Reading mutations in a minibinder for ribosome-binding factor A

The target was ribosome-binding factor A from Lentisphaerota.

Target sequence: MSVDRITRLNALLQRELGQLVVTYVAPEMPGVLITITGVRVASNLRSATVFFSVYGTDAEDQSEKVLALLQKKRALLQSAIATKVLMKYTPVLRFKYDATPARADRVMEILAELQLSEQDSEHNV

Starting binder sequence: SLGELLAAAINAYNAGDIKEAKKYFKSFIKEGSKSEEREKFKKYFSSPEEAERFIDLIEEMLNQ

Predicted structure:
Amino acid sequence: MSVDRITRLNALLQRELGQLVVTYVAPEMPGVLITITGVRVASNLRSATVFFSVYGTDAEDQSEKVLALLQKKRALLQSAIATKVLMKYTPVLRFKYDATPARADRVMEILAELQLSEQDSEHNV
Amino acid sequence: SLGELLAAAINAYNAGDIKEAKKYFKSFIKEGSKSEEREKFKKYFSSPEEAERFIDLIEEMLNQ
Repeated sequence: MSVDRITRLNALLQRELGQLVVTYVAPEMPGVLITITGVRVASNLRSATVFFSVYGTDAEDQSEKVLALLQKKRALLQSAIATKVLMKYTPVLRFKYDATPARADRVMEILAELQLSEQDSEHNV
Repeated sequence: SLGELLAAAINAYNAGDIKEAKKYFKSFIKEGSKSEEREKFKKYFSSPEEAERFIDLIEEMLNQ
């Protein structure tokens, strides 16, 4: 299995899961920001570790509730991936809390970077 | 919601999809023009100071 294919699959799954979590998980945890910080597909393509972070009030305490909710929604998330991503096997998703804290400073840095890119775009009307 | 739009922007950025991240950032700013959405967004923070950093950014972008 080529490293390039696994790298592309990691990126694709991270993109799709980021959207799916906002759609199907976030509404059940109001007041908490759930972000996907990485996806690592196993070399056999049968499982994937999904790293998530939590930002908001009592984020560390809420991480256990978010983990439980992600596990509750696992079958739904796996089914949604199967409809959106063409692959031989839908990987079994394993969720892991990313203890690297999401800080307001980091979130603001991301937004500032997007703001600067927006100002340079000819499509910014 | 502002929280969902912010998370969507961050998730797209983390995935390397900068075009999508900009789309959600624009939506975040536009939705932030609504005072009721700003009030709901403050609930994401334990400190008013953190919330005001994001509110200040929204107001700055809306005034451009």

All structures and outcomes here were predicted by computation, and none was checked by experiment.

Design 1. The starting binder served as the first reference. L57V shortened a leucine in its fourth helix that lay against target M108 and L111. One would expect this variant to bind more weakly than the reference. It could not be placed reliably on the target, but valine may have been too short to reach that hydrophobic patch. The mutation was dropped.

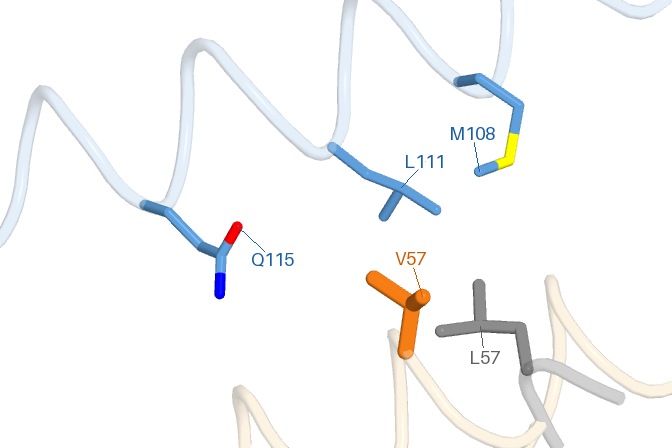
Binder mutation L57V beside target M108, L111 and Q115, with the old side chain gray, the new one orange and target residues blue. Only one of the repeated predictions is pictured each time, with dashes for its possible hydrogen bonds; the text goes by what most predictions agree on, which may be fewer bonds.

Design 2. In N11D+F25Y+Y44F+S46R, the original asparagine had hydrogen-bonded to the target backbone at G18 and I36, and the phenylalanine had touched target L111, L114 and Q115. Binder Y44 had covered target G31 to L33 and, like binder S46, bonded to target T57. Predicted binding with these mutations worsened sharply, and they were discarded. No dependable pose emerged to identify a cause, although aspartate cannot donate side-chain hydrogen bonds as asparagine does.

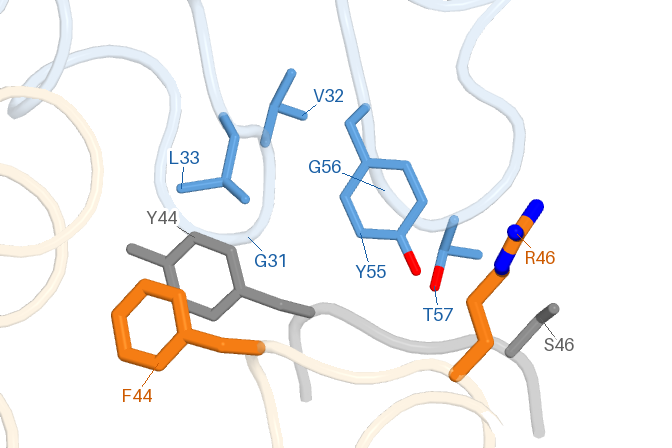
Y44F and S46R, with the variant laid onto the reference pose, near target G31 to L33 and Y55 to T57.

Design 3. A7N+I10V changed the binder's first helix, where the alanine had grazed target V22, L33 and I34 and the isoleucine had rested on target T35 and V107. When introduced into this binder, the pair was predicted to impair binding severely, so the reference stood. The modelled complex was too uncertain to explain the loss, and neither mutation could be blamed individually.

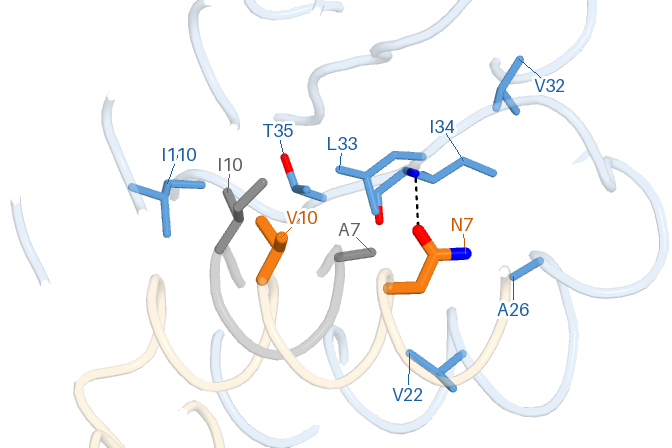
A7N and I10V among target residues including V22, L33, I34 and T35.

Design 4. E4R+N14L replaced a glutamate that had skimmed target V22, A26 and P27, and an asparagine bonded to target Q14 and the backbone of I36. In the modelled complex, the pair enhanced affinity, and it became the reference. Binder R4 settled against target V22, while L14 kept only its backbone bond to target Q14. Binder N11 traded its bond with target G18 for one with I34. Better packing along the first helix may have outweighed the lost asparagine bond.

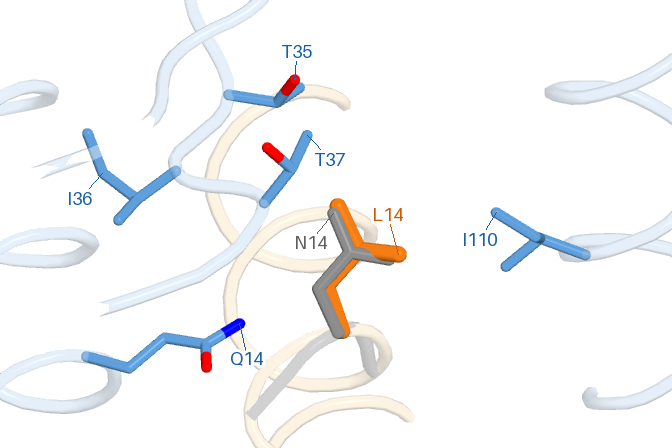
N14L beside target Q14, T35, I36, T37 and I110.

Design 5. F25Y added a hydroxyl to the second-helix ring that sat on target L111, L114 and Q115. Should the binder carry this mutation, its affinity was predicted to hold steady, and the reference stayed. Tyrosine preserved the packing and hydrogen-bonded to target Q115, while binder Y44 lost touch with target L33. The new bond perhaps only repaid the cost of taking polar groups out of water.

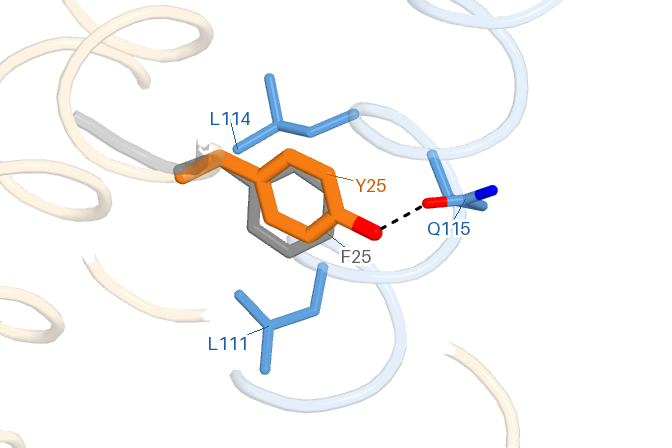
F25Y beside target L111, L114 and Q115.

Design 6. Y13H exchanged a first-helix tyrosine that had touched target I110 and hydrogen-bonded to target E113. If the binder underwent this mutation, its complex was expected to form about as readily, and it was not adopted. Histidine kept the bond and lay against target I110 and L114, suggesting that either polar ring could fill this role.

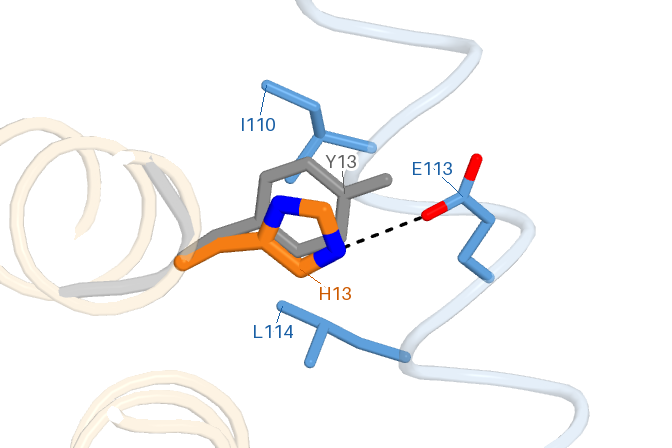
Y13H beside target I110, E113 and L114.

Design 7. A7N+F25Y changed the alanine lightly touching target V22 and L33, and the ring on target L111, L114 and Q115. One would expect this variant to bind more tightly, and it became the reference. Binder N7 nestled against target V22 and L33 and bonded to the backbone of I34, while binder Y25 bonded to target Q115. Because F25Y alone had been neutral, the gain probably came from A7N, alone or with the tyrosine. Its poor showing alongside I10V in design 3 suggested that context mattered.

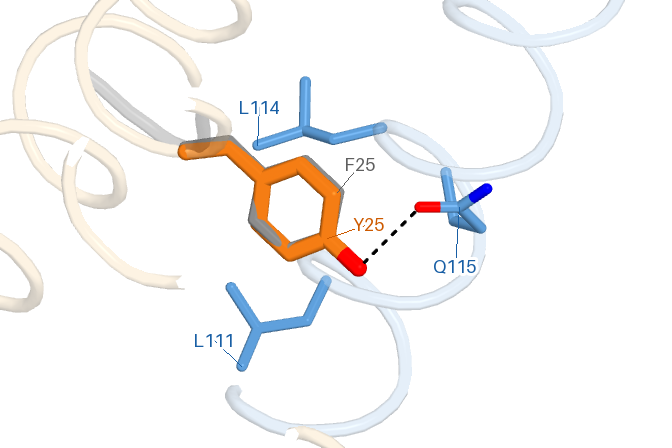
The F25Y mutation of this pair, with target L111, L114 and Q115.

Design 8. Y13V+L14N+Y25Q+M61F altered binder residues that had met, respectively, target I110, E113 and L114; Q14 and T35; L111, L114 and Q115; and Q115. Computed binding with this set worsened greatly, and it was rejected. Binder V13 reached only target I110, and Q25 lost target Q115. Binder N14 and Q25 bonded to the target backbone and F61 added target A112, but these gains may not have offset removing two aromatic rings from the target helix.

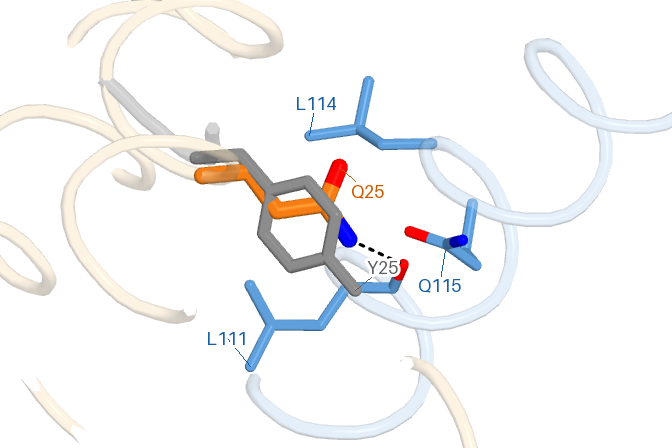
Y25Q beside target L111, L114 and Q115.

Design 9. A21R+K26I changed the second helix, where the alanine had touched target L114 and the lysine had formed a salt bridge with target E118. Once introduced, the pair impaired predicted binding and was set aside. Binder R21 still met only target L114, I26 made no lasting contact, and Y25 lost its bond to target Q115. Losing the lysine's packing and charge pairing was a plausible cause, though the mutations were not separated.

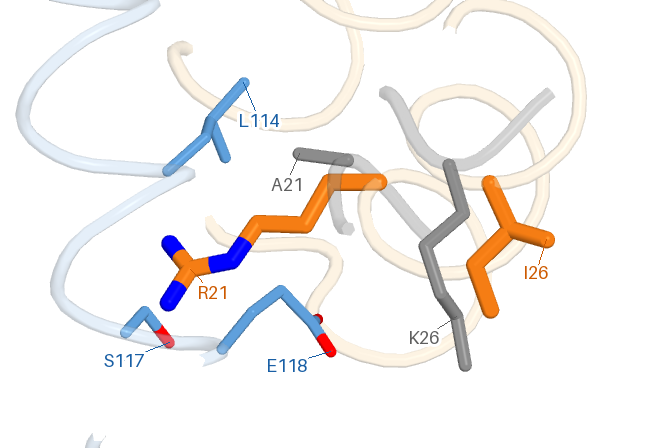
A21R and K26I beside target L114, S117 and E118.

Design 10. A8I enlarged a first-helix alanine facing target V22. For the modelled complex, this was an affinity-neutral change, and the reference remained. Isoleucine touched the same valine, and binder I10 picked up target L111. The extra bulk apparently fitted without finding a new partner.

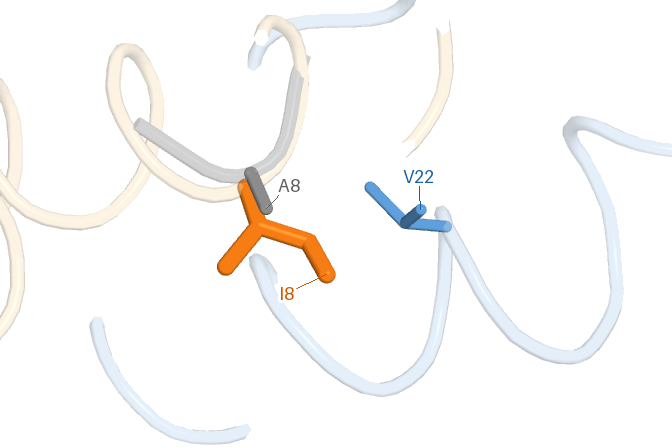
A8I beside target V22.

Design 11. A8P+F54H changed that same alanine and a fourth-helix phenylalanine seated among target Y55, V107, M108 and L111. Should the binder carry both, its affinity was expected to fall steeply, and neither was kept. No trustworthy pose was obtained. Proline can disrupt a helix, and histidine brings polarity to a greasy patch, so either or both could have been responsible.

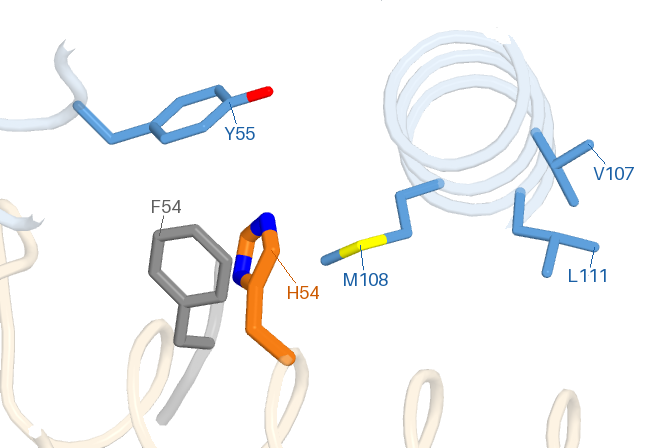
F54H beside target Y55, V107, M108 and L111.

Design 12. E50K reversed the charge of a fourth-helix glutamate that had touched target G56 and hydrogen-bonded to target Y55 and T57. If the binder underwent this mutation, its complex was predicted to form more readily, making this the new reference. Lysine lay along target G56 and T57 and formed a salt bridge with target D58. A positive charge probably suited this acidic loop better than a negative one.

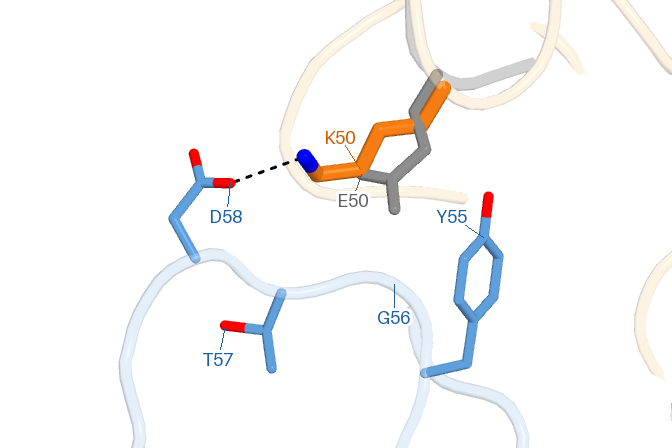
E50K beside target Y55, G56, T57 and D58.

Design 13. Y44M replaced a binder loop tyrosine that had covered target G31 and V32 and bonded to the latter's backbone. One would expect weaker binding from this variant, and the tyrosine stayed. Methionine touched only target G31, binder F45 lost target L33 and G56, and binder K50 lost its salt bridge. The rigid ring may have helped position the whole loop.

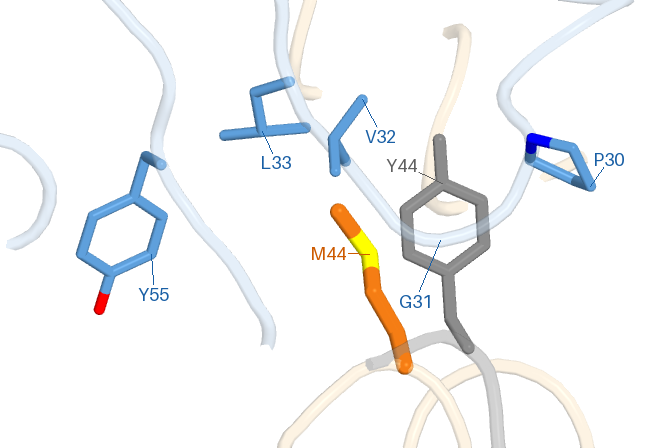
Y44M beside target P30, G31, V32, L33 and Y55.

Design 14. A8F+A15Y put aromatic rings in place of two first-helix alanines, one facing target V22 and the other target Q14 and R15. Predicted binding with the pair worsened markedly, and it was discarded. Both rings kept those partners, and binder Y15 bonded to target Q19, yet binder R4, Y44 and F45 all lost interactions. The combined bulk may have shifted the binder on the target.

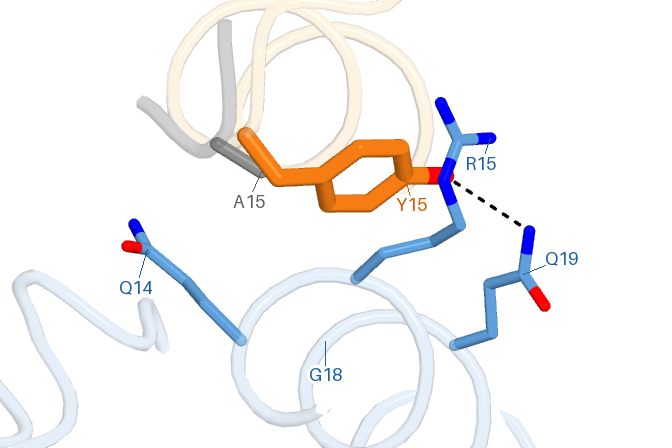
A15Y beside target Q14, R15, G18 and Q19.

Design 15. E36S changed a third-helix glutamate with no persistent target contact. When introduced, it had essentially no effect on computed binding and was not carried forward. Serine also stayed clear of the target, which likely explained the indifference.

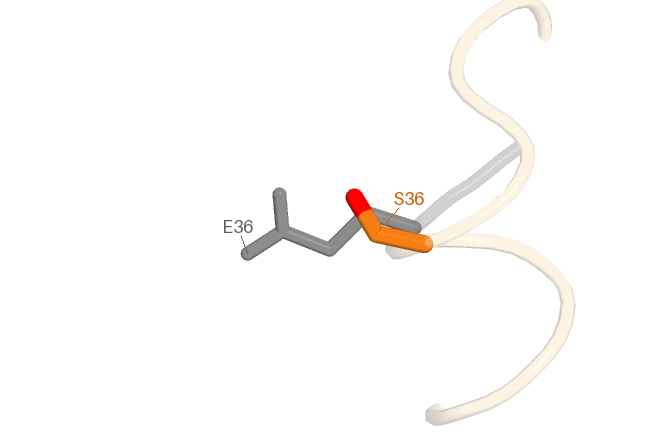
E36S, with no target residue near enough to draw.

Design 16. R4E+I18T+F45W+R53L replaced an arginine on target V22, an isoleucine brushing target L114, a phenylalanine on target L33, Y55 and G56, and an arginine that touched target M108 and paired with D105. In the modelled complex, the set strongly reduced affinity, leaving the reference unchanged. Binder E4 and L53 made only glancing contacts, T18 made no steady one, and W45 shifted to target G31, V32 and L33. The lost salt bridge and lost packing could both have contributed.

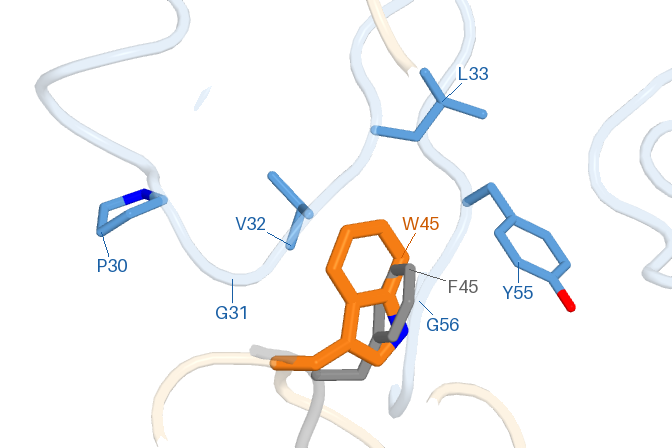
F45W beside target P30 to L33, Y55 and G56.

Design 17. L14H+L57F replaced two binder leucines, the first meeting target Q14 and T35 and the second target L111. Should the binder carry the pair, its predicted affinity would fall, so both leucines stayed. Binder H14 added target I110, and F57 added target M108 and A112. These broader contacts did not explain the decline.

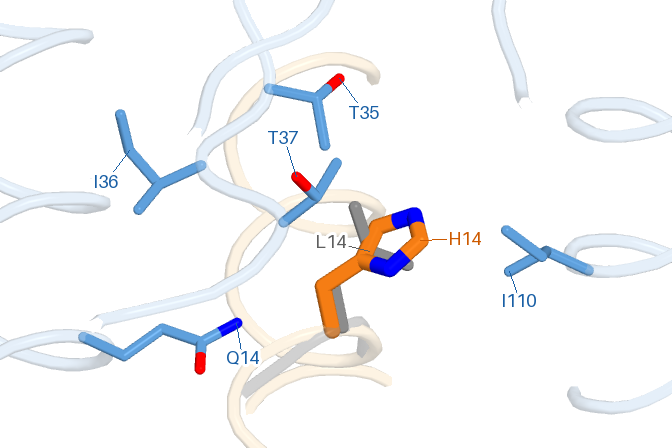
L14H beside target Q14, T35, I36, T37 and I110.

Design 18. I10V+L14V+F54I+M61K changed binder residues that had met, respectively, target V107 and I110; Q14 and T35; Y55, V107, M108 and L111; and Q115. If the binder underwent all four, its complex was expected to form more readily, and this became the reference. Both valines touched target T35, binder V10 retained target V107, I54 retained target M108 and L111, and K61 hovered near target E118 and E122. Smaller side chains may have eased the fit, and lysine may have complemented those glutamates. However, several polar contacts disappeared, including binder K26's salt bridge, and no single mutation could be credited.

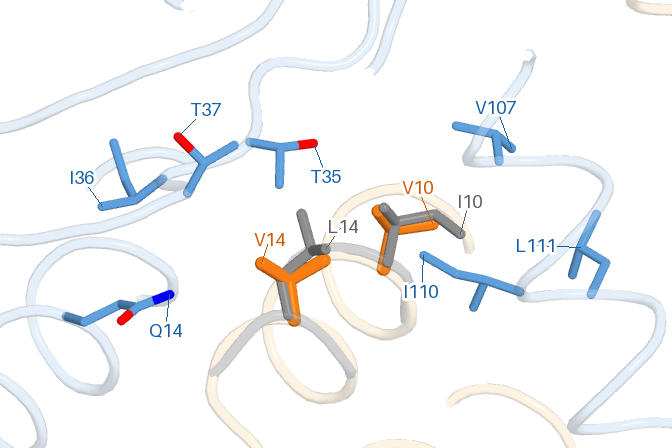
L14V and I10V among target residues including Q14, T35, V107 and I110.

Design 18 was the best overall, with a confidently modelled interface and far better predicted binding than the starting binder. Relative to that start, it carried E4R+A7N+I10V+N14V+F25Y+E50K+F54I+M61K.

Final binder sequence: SLGRLLNAAVNAYVAGDIKEAKKYYKSFIKEGSKSEEREKFKKYFSSPEKAERIIDLIEEKLNQ

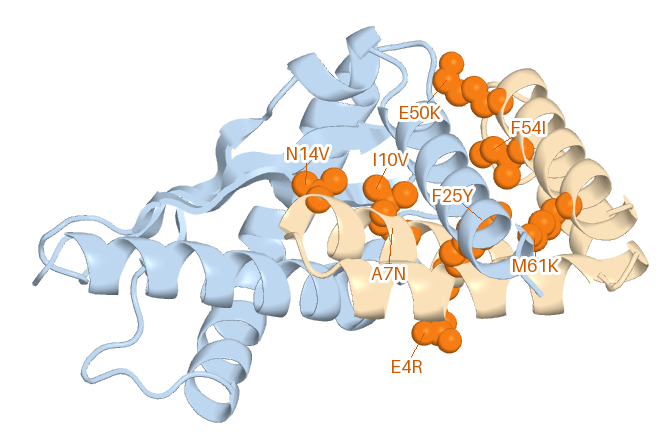
The final complex, with the target pale blue, the binder pale orange and side chains that differ from the start as orange spheres.

Along the target strand from L33 to I36, the predictions favored asparagines at binder positions 7 and 11, whose amides bonded to the target backbone. Around them, the best binder had compact aliphatic residues at 10 and 14, alanines at 8 and 15, and arginine at 4. Against the target helix from V107 to E118, the predictions favored rings at binder positions 13 and 25, a nonpolar residue at 54 and leucine at 57.

At the edges, the favored designs kept binder Y44 and F45 against the target loops and placed positive binder residues at 26, 50 and 53, toward target E118, D58 and D105. Only position 50 was tested alone among these charges, and only the salt bridge from 53 persisted in the final model.

The predictions argued directly against valine at binder position 57 and methionine at 44. Less directly, through combined mutations, they argued against proline in the first helix, paired aromatics at 8 and 15, acids at 4 and 11, and removing the rings at 13 and 25. Extra contacts alone did not reliably improve predicted binding, and mutations that fared badly together could still belong in a better design.